Researcher: This site on a molybdenum-pterin binding domain-containing protein from Campylobacterales mixes greasy side chains with charges and exposed backbone. How can a minibinder cover the first while satisfying the rest?

Target: MNKLEAKVLKIKSKESLNLVSFSFNSKTLSMISLDLNEEIKEQKKVLLSVKPTNITLAKNFEGFLSSSNRLLGKIANIEIGELLSSVTCDVDGTFIEAIITTNSLEQMNLALEEEIILLFKASDLAILEVLND

Starting binder: SRRELYLRFIDEALAFYGVDDEDVRRFLERKLEKITDPLIALMYTDLFVLRYAEGSEHEQNMMIRRFRRARRARQ

Folding the sequences together gives this model.
Amino acid sequence: MNKLEAKVLKIKSKESLNLVSFSFNSKTLSMISLDLNEEIKEQKKVLLSVKPTNITLAKNFEGFLSSSNRLLGKIANIEIGELLSSVTCDVDGTFIEAIITTNSLEQMNLALEEEIILLFKASDLAILEVLND
Amino acid sequence: SRRELYLRFIDEALAFYGVDDEDVRRFLERKLEKITDPLIALMYTDLFVLRYAEGSEHEQNMMIRRFRRARRARQ
């Protein structure tokens, strides 16, 4: 489970659905939340979570994506398995793990120190806990 | 009708995620009564069932446990 320290920026709500944006290392992240806890307000510090299996990696990509969350990182570690591989990315000092098929790793020709784009949907991001000062 | 559409959203989500739980169905039926936007109803239902199926530490599992207790108290 990846954990990202962030701050709530904006909340837009309709009928139990909430769109929440966060500041993470000067980047904006978006989350779809159901029945948002009342203590979650603008400027609140939170610990966010995203599963490594929900992260898509992209390189040499141009264009538009409906995935709301896009982070630029550098590959710090690769662990290759028979069917699945783990890729750990350094995103401004936060390490984020992605699990992809080994076929995808090979087809993309991923290597250490390479720049990589991490993508995940707003529905794949969650608040794990509220952080106190 | 909107009721028929929302019942279909629930049936399809429960089947897709392999959730066989009448309390989850009843909770969602009641929750969606207050939702007028079909896209919100679809997203709420799909994401709720997904997170419920992922494990007992999710908010959705806690909501179902509270729903069960409230139903039993009324009987």

Modeller: Every structure and outcome here is computed, not measured. Mutations are always in the binder, and each step is compared with the incumbent, the best design so far.

Researcher: Would isoleucine in place of Val49 and valine in place of Ile64 loosen the hold? Neither original residue steadily touches the target.

Modeller: No, the predicted hold is about unchanged, so the incumbent stays. Neither replacement makes steady contact either.

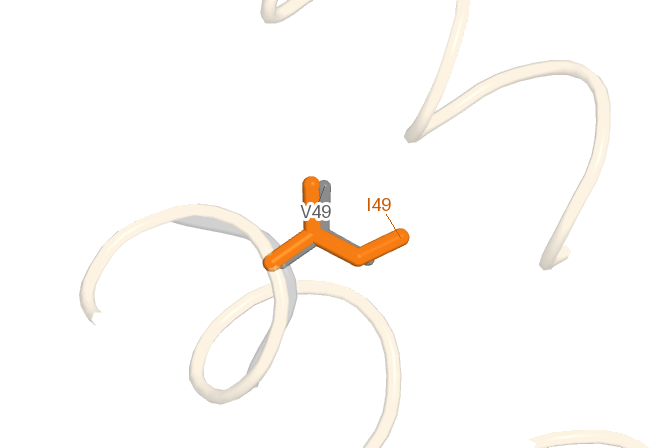
Isoleucine in place of Val49, old side chain gray and new orange, with no target residue (otherwise blue) near enough to draw. Throughout, dashed lines are the polar contacts of just the one model drawn; the description keeps to bonds found in a majority of the models.

Researcher: Is valine in place of Ile35, with tryptophan for Ile40, glutamate for Phe48 and phenylalanine for Arg51, an improvement? Both isoleucines touch target Glu15, and Ile40 also meets target Lys14 and Leu17. Phe48 grazes target Leu34, and Arg51 hydrogen-bonds to target Ser123's backbone.

Modeller: No, a large predicted step backward. No reliable pose emerges, so contacts cannot identify the cause.

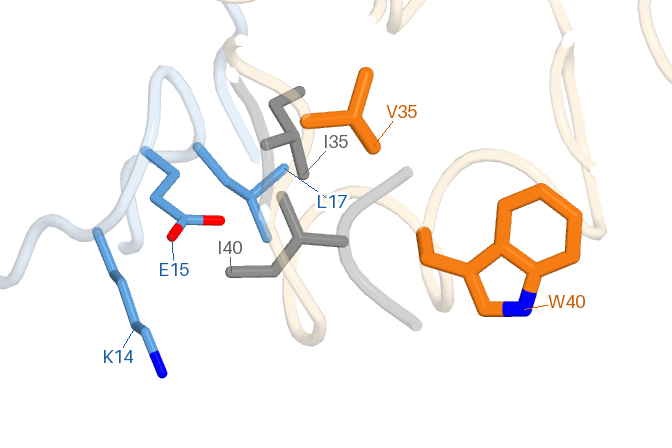
Tryptophan in place of Ile40 and valine in place of Ile35, overlaid on the earlier pose, beside target Lys14, Glu15 and Leu17.

Researcher: Does histidine in place of Asp37 push affinity up or down? This loop aspartate salt-bridges target Lys14 and bonds through its backbone to target Glu15.

Modeller: Down, as modelled. Histidine only brushes target Glu15. Losing the charge pair and hydrogen bond probably outweighs new contacts elsewhere with target Leu17 and Ile32.

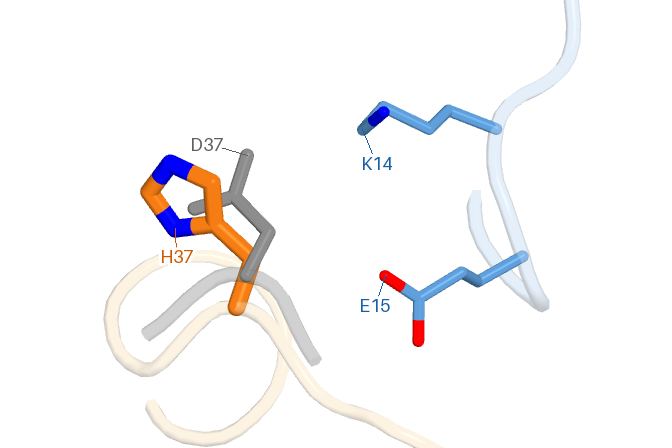
Histidine in place of Asp37, beside target Lys14 and Glu15.

Researcher: Would valine in place of Lys31 and Leu47, tyrosine for Arg51 and asparagine for Glu54 loosen the hold? Lys31 bonds to target Ser16 and Asp35, Leu47 touches target Leu34 and Ser123, Arg51 holds the latter's backbone, and Glu54 pairs with target Lys51.

Modeller: Yes, it is predicted to loosen greatly, leaving no dependable pose. Removing salt-bridge partners may contribute.

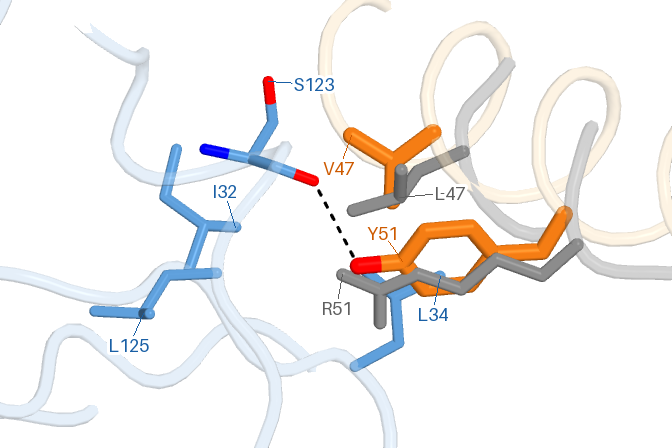
Tyrosine in place of Arg51 and valine in place of Leu47, near target Ile32, Leu34 and Ser123.

Researcher: Is proline in place of Lys31 with serine in place of Arg51, starting from those same contacts, an improvement?

Modeller: No, predicted binding is far worse and the placement uncertain. Proline may disrupt the second helix, though its effect isn't isolated.

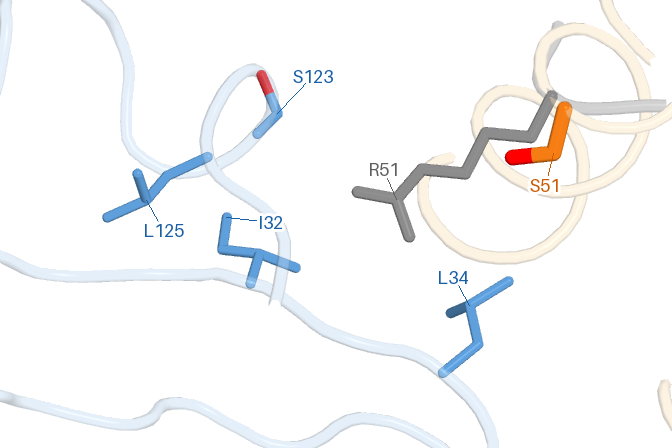
Serine in place of Arg51, near target Ile32, Leu34 and Ser123.

Researcher: Which way does affinity go with phenylalanine in place of Ile35, aspartate for Ser56, asparagine for His58 and leucine for Phe67? Only Ile35 has a steady partner, target Glu15.

Modeller: Up, in the prediction, and this becomes the incumbent. Phe35 keeps that partner, Asp56 grazes target Met1, Asn58 rests on target Leu128, and Leu67 makes no steady contact. Binder Gln60 and Asn61 gain bonds to the backbone of target Leu128 and Leu34, respectively. Recruiting this loop plausibly helps, but no single mutation can be credited.

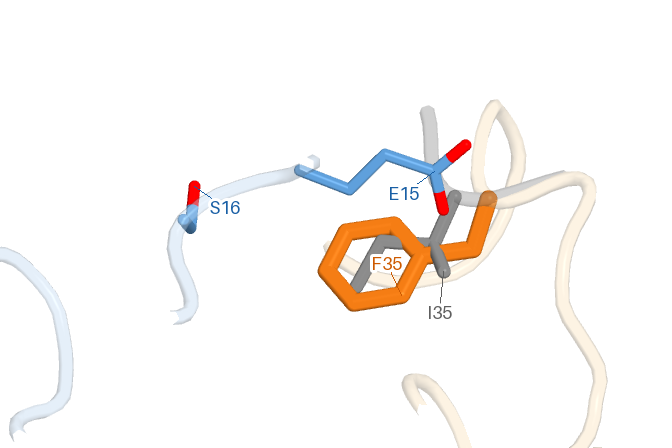
Phenylalanine in place of Ile35, beside target Glu15 and Ser16.

Researcher: Would alanine in place of Arg51 loosen the hold? From the third helix, this arginine now bonds to the backbone of target Ile32 and Ser123.

Modeller: Yes, the modelled hold loosens. Alanine has no steady contact, and the recruited loop loses its backbone bonds. Arginine's reach and hydrogen-bond donors apparently support the wider interface.

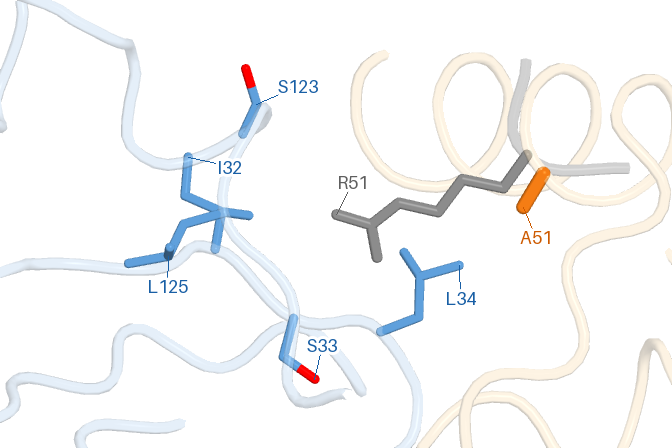
Alanine in place of Arg51, near target Ile32, Leu34 and Ser123.

Researcher: Is tryptophan in place of Glu54 with arginine in place of Asn61 an improvement? Glu54 pairs with target Lys51, while Asn61 bonds to target Leu34 and Asp35.

Modeller: No, a predicted step backward. Tryptophan merely grazes target Lys51, and Arg61 finds no steady partner. New salt bridges from binder Glu59 and Arg66 seemingly fail to compensate.

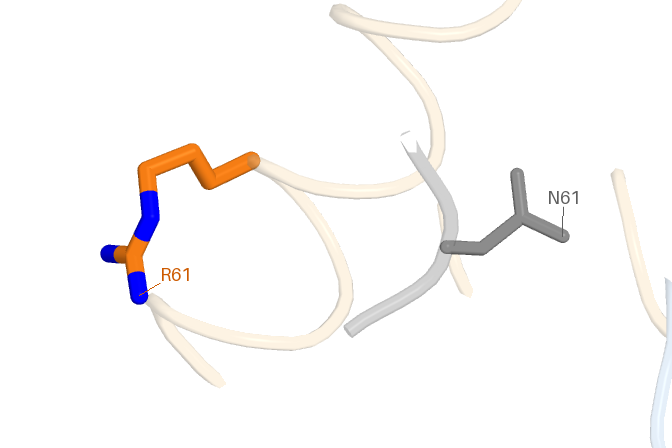
Arginine in place of Asn61, with the old binder overlaid on the new pose and no target residue near enough to draw.

Researcher: Does affinity rise or fall with methionine in place of Phe35, glutamate for both Thr36 and Gln60, and glutamine for Arg51? Phe35 and Thr36 contact target Glu15, Gln60 holds target Leu128, and Arg51 bridges target Ile32 and Ser123.

Modeller: Computed affinity falls. Met35 still touches target Glu15, but Glu36 keeps only its backbone bond. Gln51 skims target Leu34, and Glu60 skims target Asn37 and Ile127. Lost hydrogen bonds are a likely cause.

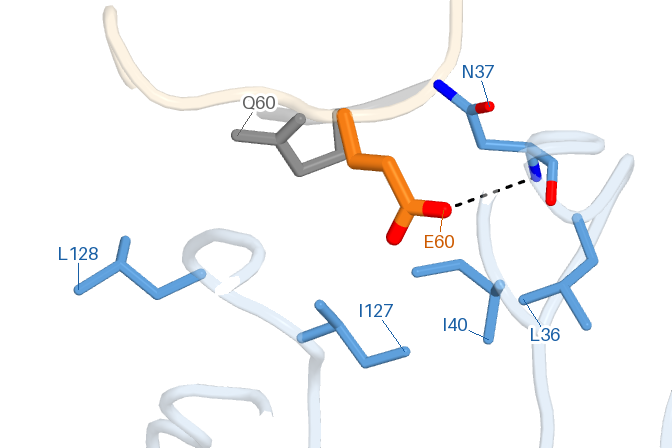
Glutamate in place of Gln60, near target Asn37, Ile127 and Leu128.

Researcher: Would isoleucine in place of Phe35, lysine for Thr36, serine for Asp56 and histidine for Asn58 loosen the hold? The first two positions contact target Glu15, Asp56 grazes target Met1, and Asn58 touches target Leu128.

Modeller: Yes, it is expected to loosen. Ile35 still packs, Lys36 keeps only its backbone bond, and Ser56 and His58 disengage. Binder Gln60 and Asn61 release the target backbone, probably undoing the earlier gain.

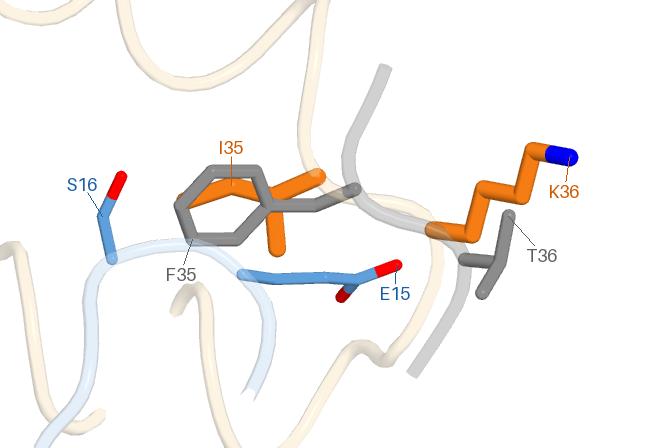
Isoleucine in place of Phe35 and lysine in place of Thr36, beside target Glu15 and Ser16.

Researcher: Is tyrosine in place of Phe35 with arginine in place of Tyr44 an improvement? Phe35 touches target Glu15. Tyr44 lies against target Ser16, Leu34 and Asp35, hydrogen-bonding to the last.

Modeller: No, a large predicted setback, without a trustworthy pose. Flexible arginine may poorly replace a ring that both packs and bonds, though either mutation could contribute.

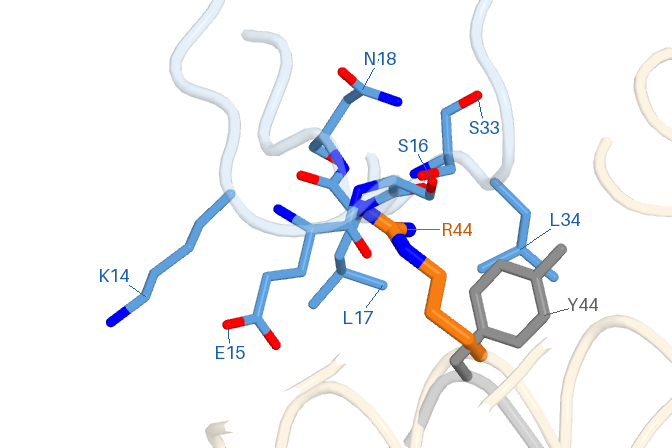
Arginine in place of Tyr44, overlaid on the earlier pose, near target Ser16, Leu17 and Leu34.

Researcher: Does tyrosine in place of Met63, a fourth-helix residue without steady target contact, push affinity up or down?

Modeller: Up, by prediction, giving a new incumbent. Tyr63 settles against target Asp35, so its broad ring probably extends the interface.

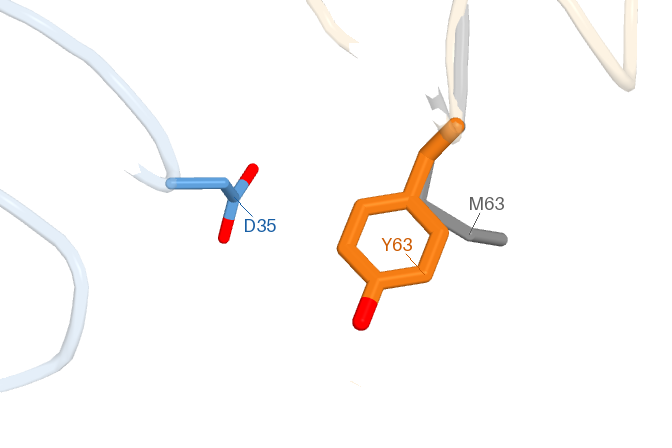
Tyrosine in place of Met63, beside target Asp35.

Researcher: Would lysine in place of Phe35 and valine in place of Asn58 loosen the hold? The originals touch target Glu15 and Leu128, respectively.

Modeller: No, the modelled hold is about the same, and the incumbent stays. Both contacts persist, and Lys35 adds a bond to target Glu15's backbone. These positions appear to tolerate quite different chemistry.

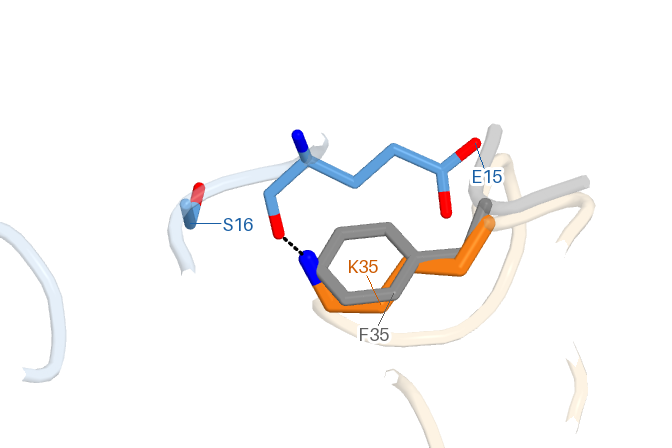
Lysine in place of Phe35, beside target Glu15 and Ser16.

Researcher: Is arginine in place of Lys34, with methionine for Phe35, tyrosine for Gln60 and serine for Asn61, an improvement? Lys34 grazes target Glu15, where Phe35 packs. Gln60 now brushes target Ile127 and Leu128, and Asn61 bonds to target Leu34 and Asp35.

Modeller: No, predicted binding worsens. Arg34 and Met35 keep similar contacts, and Tyr60 packs against target Ile40 and Ile127. Ser61 retains target Asp35 but loses the bond to target Leu34's backbone, perhaps because serine is too short.

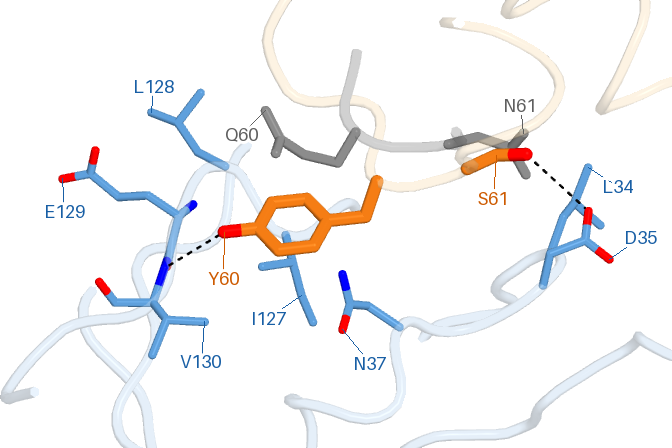
Tyrosine in place of Gln60 and serine in place of Asn61, near target Leu34, Asp35 and Ile127.

Researcher: Where does affinity go with arginine in place of Lys34, asparagine for Asp37, glutamate for Arg51 and tyrosine for Glu54? The first two positions meet target Glu15, Arg51 bridges target Ile32 and Ser123, and Glu54 pairs with target Lys51.

Modeller: Sharply down in the prediction, with no credible pose. Glutamate cannot donate hydrogen bonds to backbone carbonyls, which may be part of the reason.

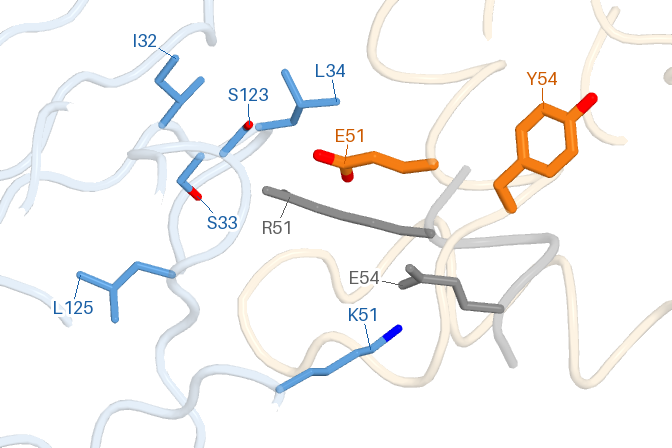
Glutamate in place of Arg51 and tyrosine in place of Glu54, near target Ile32, Lys51 and Ser123.

Researcher: Would glutamine in place of Arg8 and arginine in place of Leu50 loosen the hold? Neither original steadily touches the target.

Modeller: No, the predicted hold tightens, and both are kept. Gln8 stays uninvolved, while Arg50, on the third helix, bonds to target Ser123's backbone and salt-bridges target Asp124. That could explain the gain, though the mutations aren't separated.

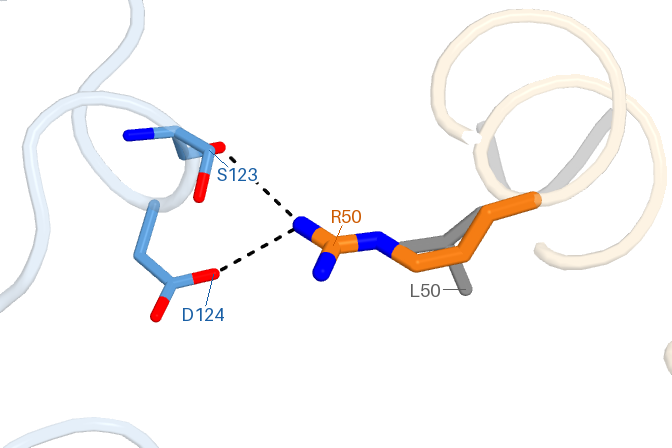
Arginine in place of Leu50, beside target Ser123 and Asp124.

Researcher: Which design is best overall?

Modeller: This incumbent, with a confidently modelled interface and far better predicted binding than the start. It carries Gln8, Phe35, Arg50, Asp56, Asn58, Tyr63 and Leu67.

Final binder: SRRELYLQFIDEALAFYGVDDEDVRRFLERKLEKFTDPLIALMYTDLFVRRYAEGDENEQNMYIRRLRRARRARQ

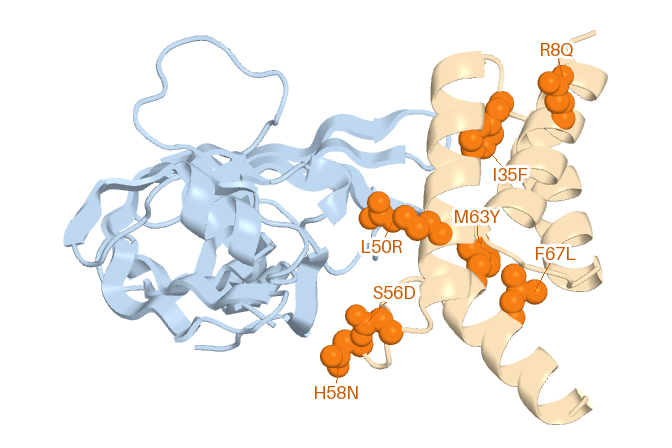
The final complex, target pale blue and binder pale orange, with side chains that differ from the start as orange spheres.

Researcher: What does this target want from a binder?

Modeller: The predictions favor a third helix that lays Met43, Tyr44, Leu47 and Phe48 over target Leu17, Ile32 and Leu34, surrounded by polar anchors. Arginines at binder positions 50 and 51 reach the target backbone, while binder Lys31, Arg50 and Glu54 complement target Asp35, Asp124 and Lys51. At the edges, they favor binder Thr36 bonding to target Glu15, Asp37 beside it, binder Asn61 reaching target Leu34's backbone, and binder Tyr63 against target Asp35.

Single mutations support Asp37, Arg51 and Tyr63, while the rest is inferred from contacts and combined changes. Positions 35 and 58 allow some variety. Avoid shortening Arg51 or reversing its charge, putting proline in a helix, or trading established hydrogen bonds and salt bridges for bulk.